Variants of a nanobody against the sulfur carrier protein ThiS

The target was the sulfur carrier protein ThiS from Chlorobiaceae.

Target sequence: MSTIHITLNGQKRELPSGSSVADLLKLESADSLKVAVVVNEQIVRPDDRASHLLQKSDQVEILVFAGGG

Starting nanobody, numbered sequentially rather than by an antibody scheme: QLQLVESGGGLVQAGGSLRLSCTASGSTDVMGWFRQGPGKEREFVAYINTNLGYIYYADSVKGRFTISRDNAKNTLYLQMNSLKSEDTAVYYCAAFIRRGDREYLVWGKGTRVTVSS

The predicted pose of the binder on its target:
Amino acid sequence: MSTIHITLNGQKRELPSGSSVADLLKLESADSLKVAVVVNEQIVRPDDRASHLLQKSDQVEILVFAGGG
Amino acid sequence: QLQLVESGGGLVQAGGSLRLSCTASGSTDVMGWFRQGPGKEREFVAYINTNLGYIYYADSVKGRFTISRDNAKNTLYLQMNSLKSEDTAVYYCAAFIRRGDREYLVWGKGTRVTVSS
Repeated sequence: MSTIHITLNGQKRELPSGSSVADLLKLESADSLKVAVVVNEQIVRPDDRASHLLQKSDQVEILVFAGGG
Repeated sequence: QLQLVESGGGLVQAGGSLRLSCTASGSTDVMGWFRQGPGKEREFVAYINTNLGYIYYADSVKGRFTISRDNAKNTLYLQMNSLKSEDTAVYYCAAFIRRGDREYLVWGKGTRVTVSS
């Protein structure tokens, strides 16, 4: 299984190749939080997260608007 | 439309301190700082959600930079201490706003910080 490296909120993070934004949220235990997700300065909306595959060197921010709900 | 105006950049000696400000023309829930050093891509520095108290810092600035916000003035601050030459960059204020069911990322014009040895 191959891996990729991304930056998450300014920290390096290693993920399996083929991971989606939705997968990342689950791994970070943020899937129950109200968040904005930004990849390379572009917002990834909730409906697009499962199909948006992360690439090596992607710069990702997970920005919490509200606690889980 | 929301506008963000940064100020406070300048030339400072290594080891010194500088405080950046960013004034928003309207209400925002989530604001942050990014920076772009010479020949580099713009990178995350810090963000704050003032209603919930969530604050995050990039590893490269933890313990040296402090983000804060004055909600009454719609102003975001970045207190930068123990500055290093690697902190030399244009610093951008960013705001993440929600309008209806959509989210928007808004950028300021940037303010230049130069750290001399």

All structures and binding outcomes described here were computed predictions, not measurements.

The E103→L variant looked, in the prediction, like a far worse binder than the starting design, which remained the incumbent. Binder E103 had rested against target A36 and I43, and with leucine there the complex could not be placed reliably. Leucine might seem a natural partner for two nonpolar residues, so the packing alone did not explain the loss; perhaps the carboxylate mattered.

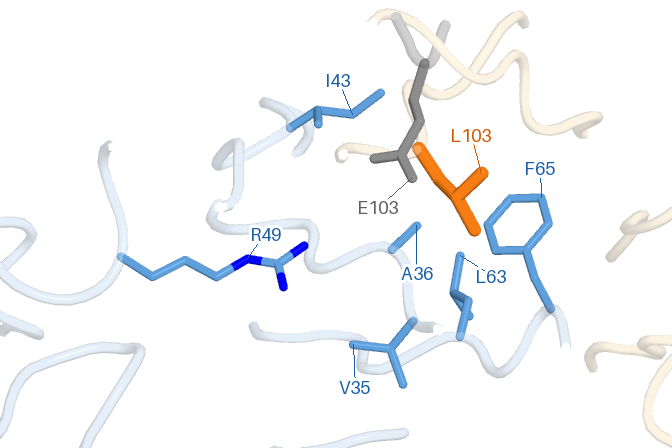
E103→L laid onto the earlier pose near target A36, I43 and F65, with the old side chain gray, the new one orange and target residues blue. The close-ups each come from a single predicted structure, whose polar contacts are dashed; the text goes by what most predictions agree on, which may be fewer bonds.

With Y47→V, the nanobody was predicted to bind far more loosely than the incumbent. Binder Y47 had done two jobs, lying against target L63 and hydrogen bonding to the backbone of target V64. The variant had no dependable binding mode, probably because valine is short and has no polar group to offer that strand.

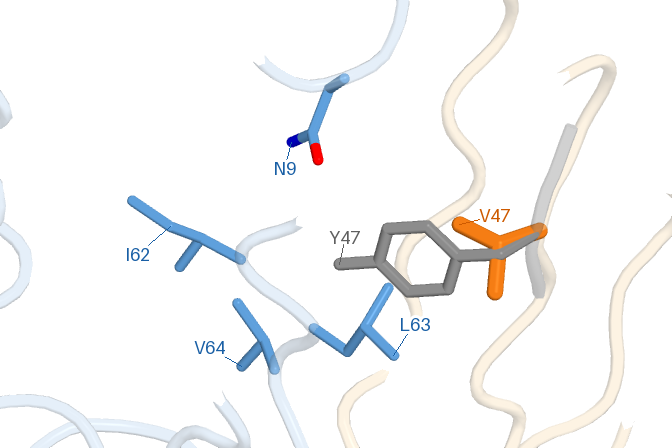
Y47→V superposed on the earlier pose, beside target I62, L63 and V64.

Variant V30→I + Y104→I showed a large loss in computed affinity. Binder V30 had sat against target F65, while binder Y104 only grazed target I43. No convincing complex emerged, and because the changes came together, neither could be blamed individually.

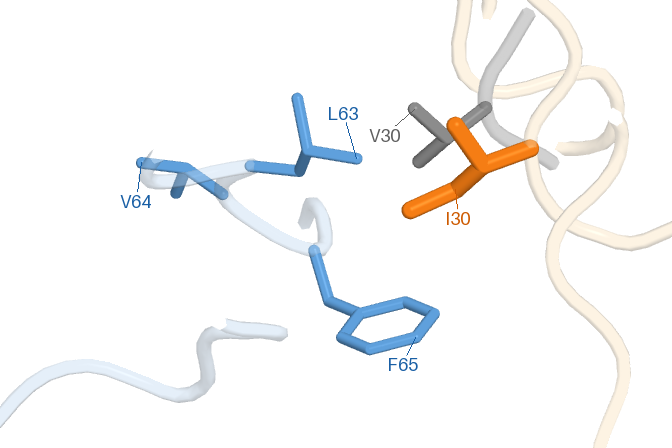
The V30→I change, with target L63, V64 and F65.

The L105→V variant was modelled as a much poorer binder than the incumbent. Binder L105 had leaned on target E41, and the valine version found no settled position on the target. Valine is also nonpolar but a carbon shorter, which suggested that this site needed the reach of leucine.

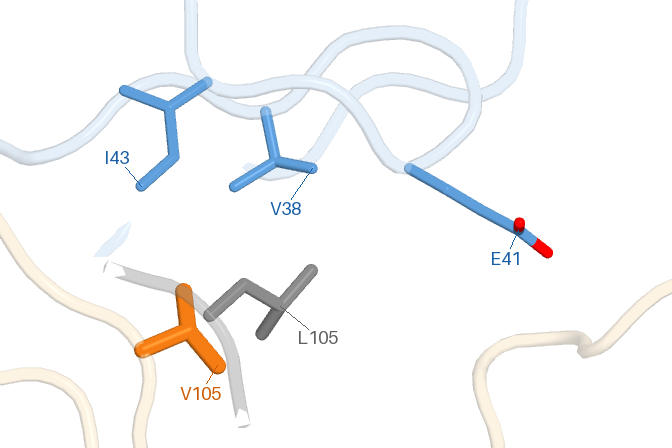
L105→V beside target V38, E41 and I43.

With Y56→S, predicted binding became far tighter, and this variant took over as the incumbent. The binder's tyrosine had hardly met target N9, whereas serine nestled against it and formed a hydrogen bond. A hydroxyl held close to the backbone seemed better placed for this loop asparagine than one at the end of a large ring. The gain came even though binder E103 lost its contact with target A36.

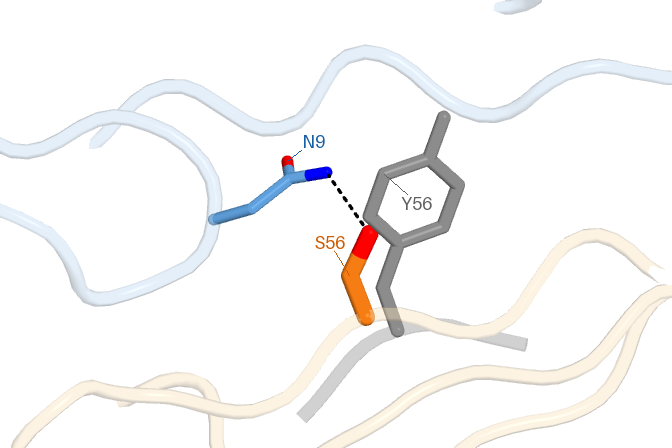
Y56→S next to target N9.

Variant Y47→R, built on the new incumbent, suffered a large drop in predicted affinity. Its placement was too uncertain to show anything replacing the tyrosine's contact with target L63 or its bond to the V64 backbone. Arginine has length and hydrogen bond donors, but it probably made a poor substitute for an aromatic ring beside a leucine.

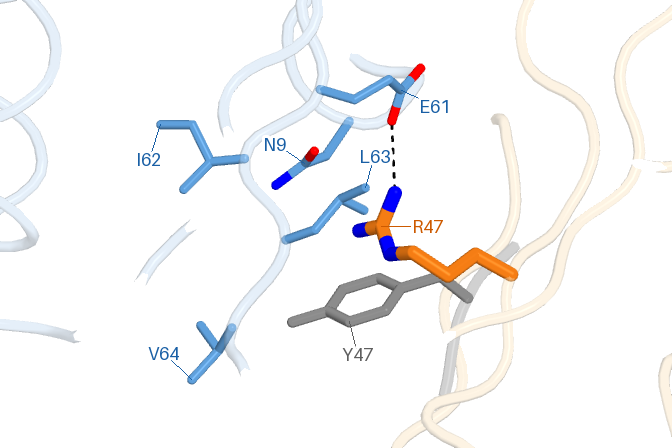
Y47→R among target E61, I62, L63 and V64.

The F96→I variant looked like a better binder in the prediction and became the incumbent, carrying S56 with it. Binder F96 had touched target V38, L63 and F65; isoleucine kept the last two and exchanged V38 for A36. Elsewhere, binder N51 met target A66 and binder R102 met target R45, while binder E103 left target I43 and formed a salt bridge with R45. The smaller side chain may have let the neighboring loop settle differently while still covering the hydrophobic patch.

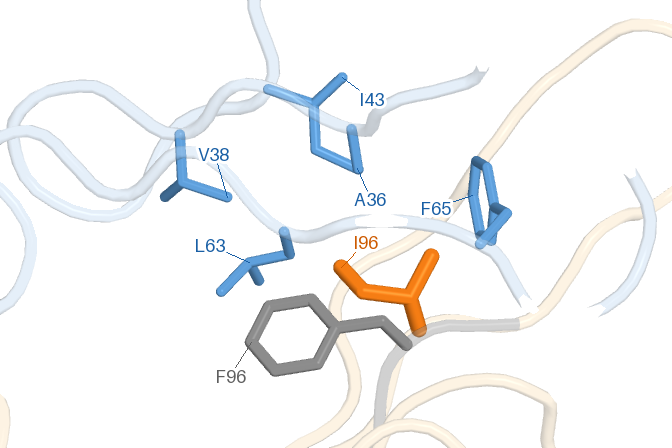
F96→I facing target A36, V38, L63 and F65.

With V30→Y + S56→G, the nanobody was expected to hold the target far more weakly. Binder V30 now lay against target L63 and F65, and binder S56 bonded to target N9. The variant gave no trustworthy complex. Tyrosine could have crowded the first site, and glycine removed the hydroxyl from the second, but their effects could not be separated.

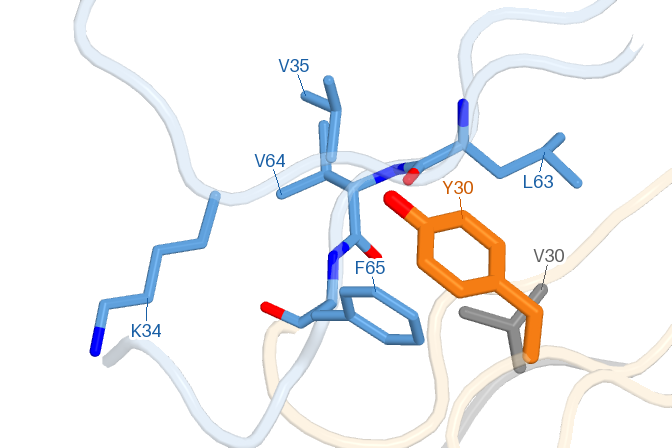
V30→Y laid onto the earlier pose, near target L63, V64 and F65.

Variant Y47→R, tried again with I96 in place, showed a large loss in computed affinity. The incumbent still used its tyrosine to engage target L63 and the V64 backbone, and arginine again left the binding mode unresolved. The adjustment around binder position 96 had apparently made the ring no more dispensable.

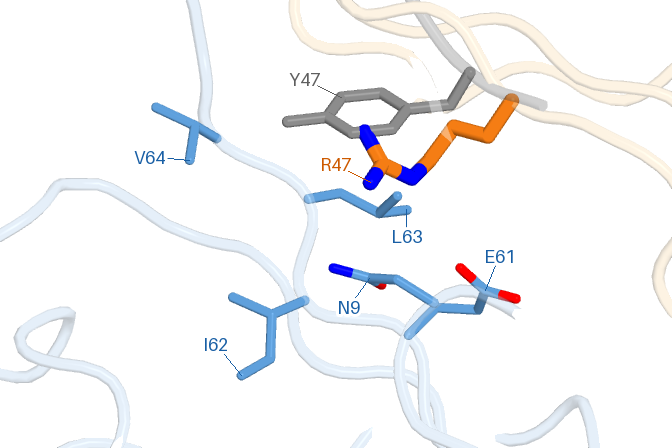
Y47→R with target N9 and the stretch from E61 to V64.

The S56→D variant came out of the prediction as a far worse binder than the incumbent. Serine had fitted against target N9 and hydrogen bonded to it, while aspartate gave no reliable arrangement. Aspartate can accept a bond from an asparagine, but it is larger, charged and unable to donate one. The site seemed to prefer a small neutral hydroxyl.

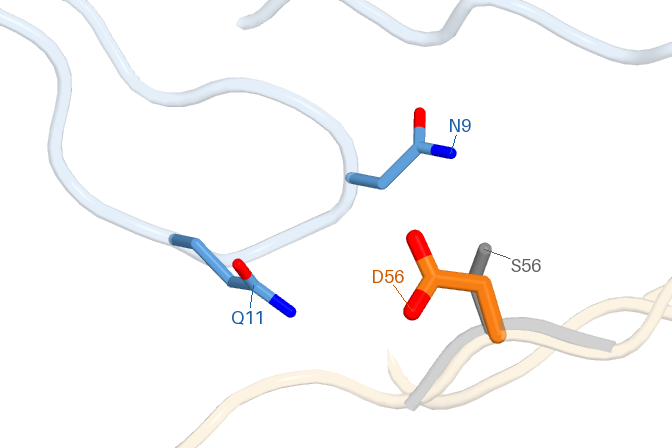
S56→D superposed on the earlier pose, beside target N9 and Q11.

With V30→L, modelled binding was far looser. Leucine kept the valine's contacts with target L63 and F65 and added target V64, while binder S56 lost its packing against target N9. The extra bulk may have nudged the nanobody out of its best fit, although these modest differences did not account well for so large a loss. Touching more of the target was no guarantee of improvement.

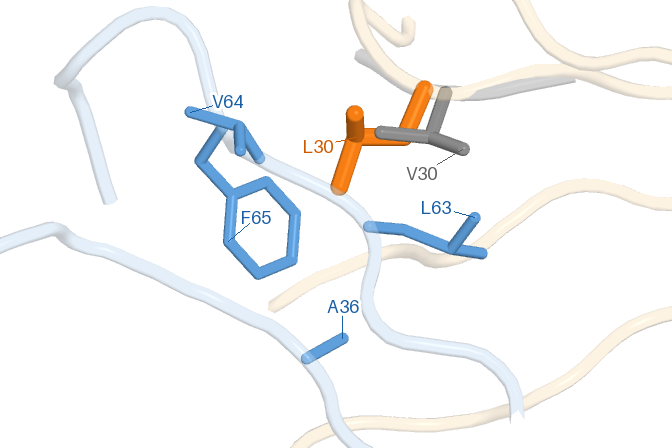
V30→L against target A36, L63, V64 and F65.

Variant D29→S + Y104→F brought a steep fall in predicted affinity. In the incumbent, binder D29 only brushed target F65 and A66, and binder Y104 scarcely reached target I43. Even so, the variant could not be positioned with confidence. Such slight contacts did not explain the result or reveal which change was responsible.

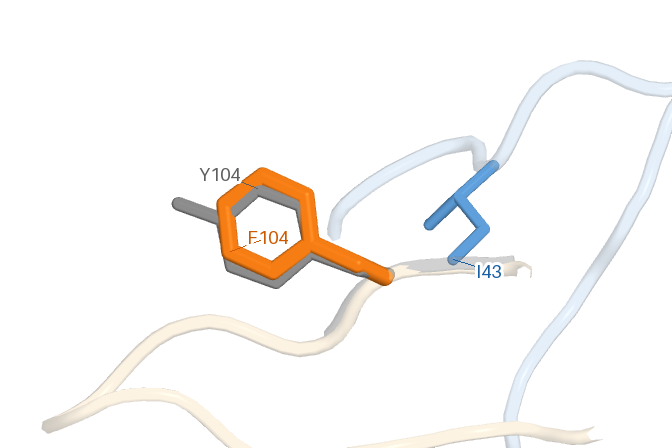
Y104→F laid onto the earlier pose, next to target I43.

The R102→D + L105→F variant was predicted to be a much weaker binder. Binder R102 had lain against target R45, positive charge beside positive charge, so an aspartate looked reasonable on electrostatic grounds. Binder L105 had fitted against target E41 and I43. No clear complex formed in the calculation. Phenylalanine may have been too bulky, or aspartate may have disturbed a binder loop already carrying D101 and E103; the charge reversal was never tested alone.

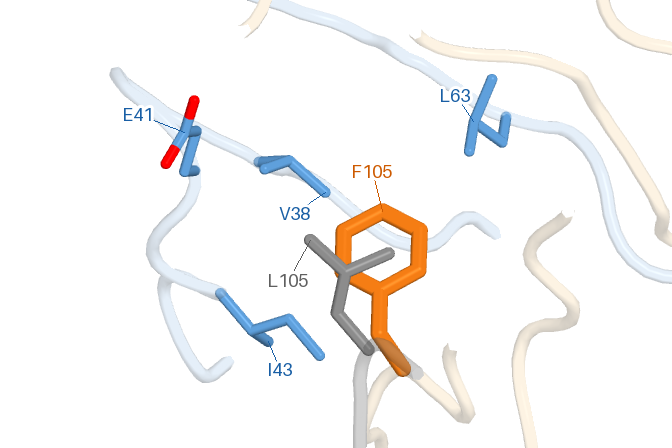
L105→F among target V38, E41, I43 and L63.

With N49→V, the nanobody was computed to bind far more loosely than the incumbent. Binder N49 had hydrogen bonded to the backbone of target V64, and the variant lacked a well-defined pose. A valine side chain cannot make that bond, so it plausibly left a polar backbone group without its partner.

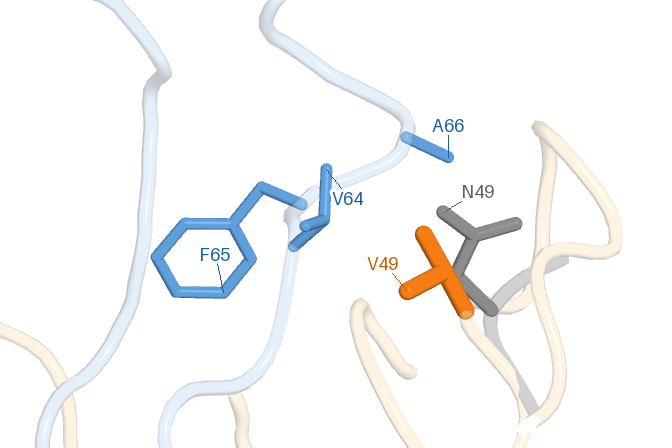
N49→V superposed on the earlier pose, near target V64, F65 and A66.

Variant I96→W showed a large loss in expected affinity. Isoleucine had sat among target A36, L63 and F65, and tryptophan yielded no credible placement. With isoleucine ahead of phenylalanine and well ahead of tryptophan, the likely reading was that this patch wanted a compact hydrophobic side chain and had limited room for rings.

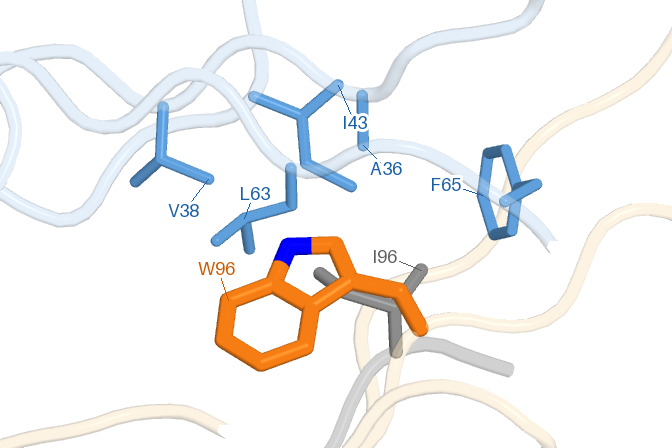
I96→W facing target A36, V38, I43, L63 and F65.

The L52→K variant looked far worse than the incumbent in predicted binding. Binder L52 had rested on target A66, and with lysine the placement became uncertain. The methyl group of an alanine offers nothing to a positive charge, so a long, charged side chain was probably unwelcome beside this part of the target's tail.

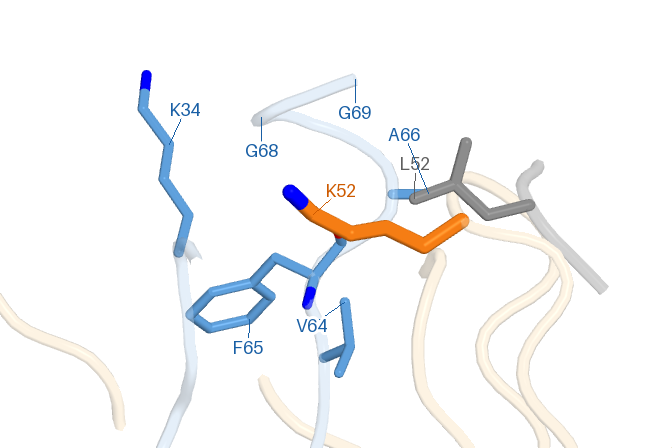
L52→K laid onto the earlier pose, with target K34, F65, A66, G68 and G69.

With Y47→L, the nanobody was predicted to bind far more loosely than the incumbent. Leucine could in principle have stood in for the tyrosine against target L63, but its side chain cannot hydrogen bond to the target V64 backbone, and the variant had no clear seat on the target. Since valine, arginine and leucine all fared badly, this position seemed to need the ring and hydroxyl that tyrosine supplies together.

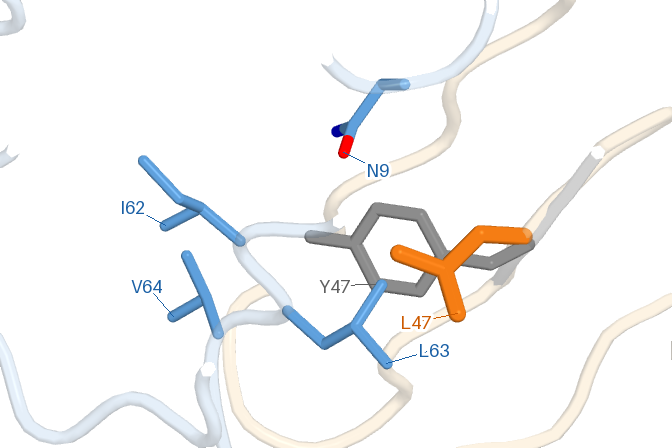
Y47→L superposed on the earlier pose, beside target N9, I62, L63 and V64.

Variant L52→G + Y104→H showed a gain in computed affinity, and both changes passed into the incumbent. Glycine gave up the leucine's contact with target A66 and made no lasting one of its own, while histidine only skimmed target I43, as tyrosine had. Binder N49 also lost its bond to the target V64 backbone, and binder N51 no longer touched A66. These losses did not explain an improvement. Glycine may have relaxed the binder loop, but neither change was tried alone, so neither could take the credit.

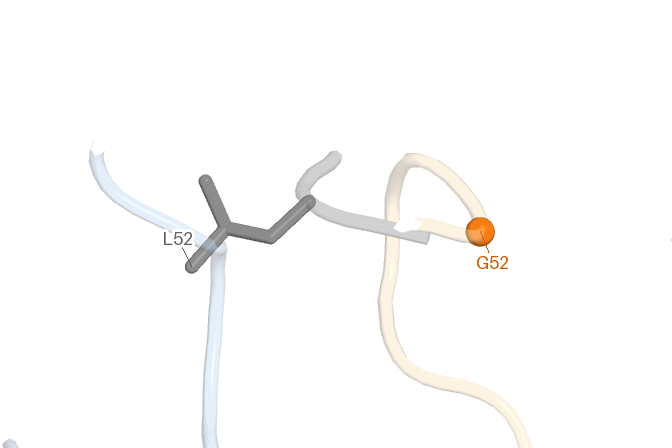
L52→G with the old binder laid onto the new pose and no target residue near enough to draw.

The S56→Y variant, which restored the starting residue, looked like a worse binder in the prediction and was not kept. Tyrosine lay against target N9 but lacked the serine's hydrogen bond. Binder F44 gained a contact with target G10, while the backbone hydrogen bond between binder Y57 and target Q11 disappeared. This agreed with the earlier exchange in the opposite direction and suggested that hydrogen bonding mattered more than bulk here.

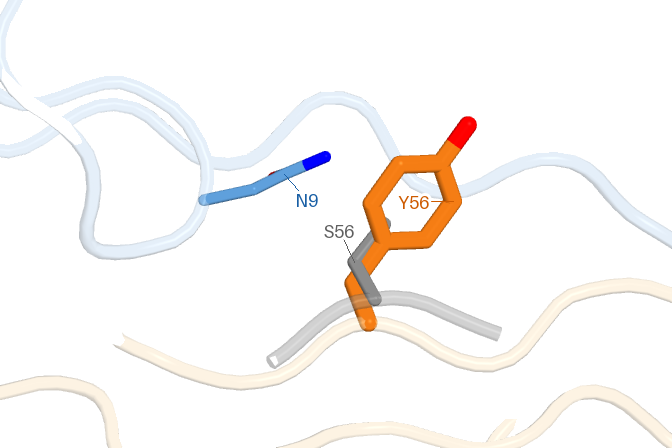
S56→Y beside target N9.

The best design overall carried L52→G + Y56→S + F96→I + Y104→H. It was predicted to bind far better than the starting nanobody, with a confidently modelled interface.

Final sequence: QLQLVESGGGLVQAGGSLRLSCTASGSTDVMGWFRQGPGKEREFVAYINTNGGYISYADSVKGRFTISRDNAKNTLYLQMNSLKSEDTAVYYCAAIIRRGDREHLVWGKGTRVTVSS

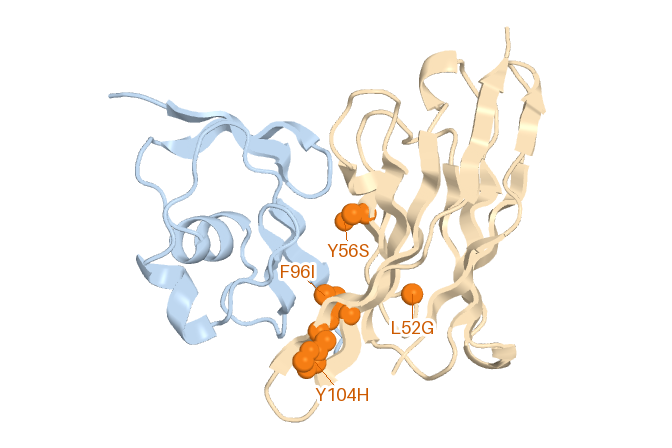
The whole final complex, with the target pale blue, the binder pale orange and the side chains that differ from the start as orange spheres.

The predictions favored a binder that covered the hydrophobic surface around target A36, L63 and F65 with closely sized side chains: valine at binder position 30, isoleucine at 96 and tyrosine at 47. They also favored neutral hydrogen bonding partners, with binder Y47 reaching the backbone of target V64, binder N49 that of target F65 in the final complex, and the small binder S56 meeting target N9. Leucine was preferred at binder position 105, against target E41 and I43, and glutamate at 103, which ended in a salt bridge with target R45. Binder R42 formed a salt bridge with target E41, and binder F34 and F44 lay against target E61, though these positions were never varied. Glycine at binder position 52 and histidine at 104 were supported only as a pair.

On the binder, the predictions argued against replacing Y47 with an aliphatic or charged residue, enlarging position 30, putting rings at 56 or 96, and introducing aspartate at 56 or lysine at 52. They likewise disfavored shortening L105 or making N49 or E103 nonpolar. For this target, a close fit with well-placed polar groups appeared to count for more than added bulk.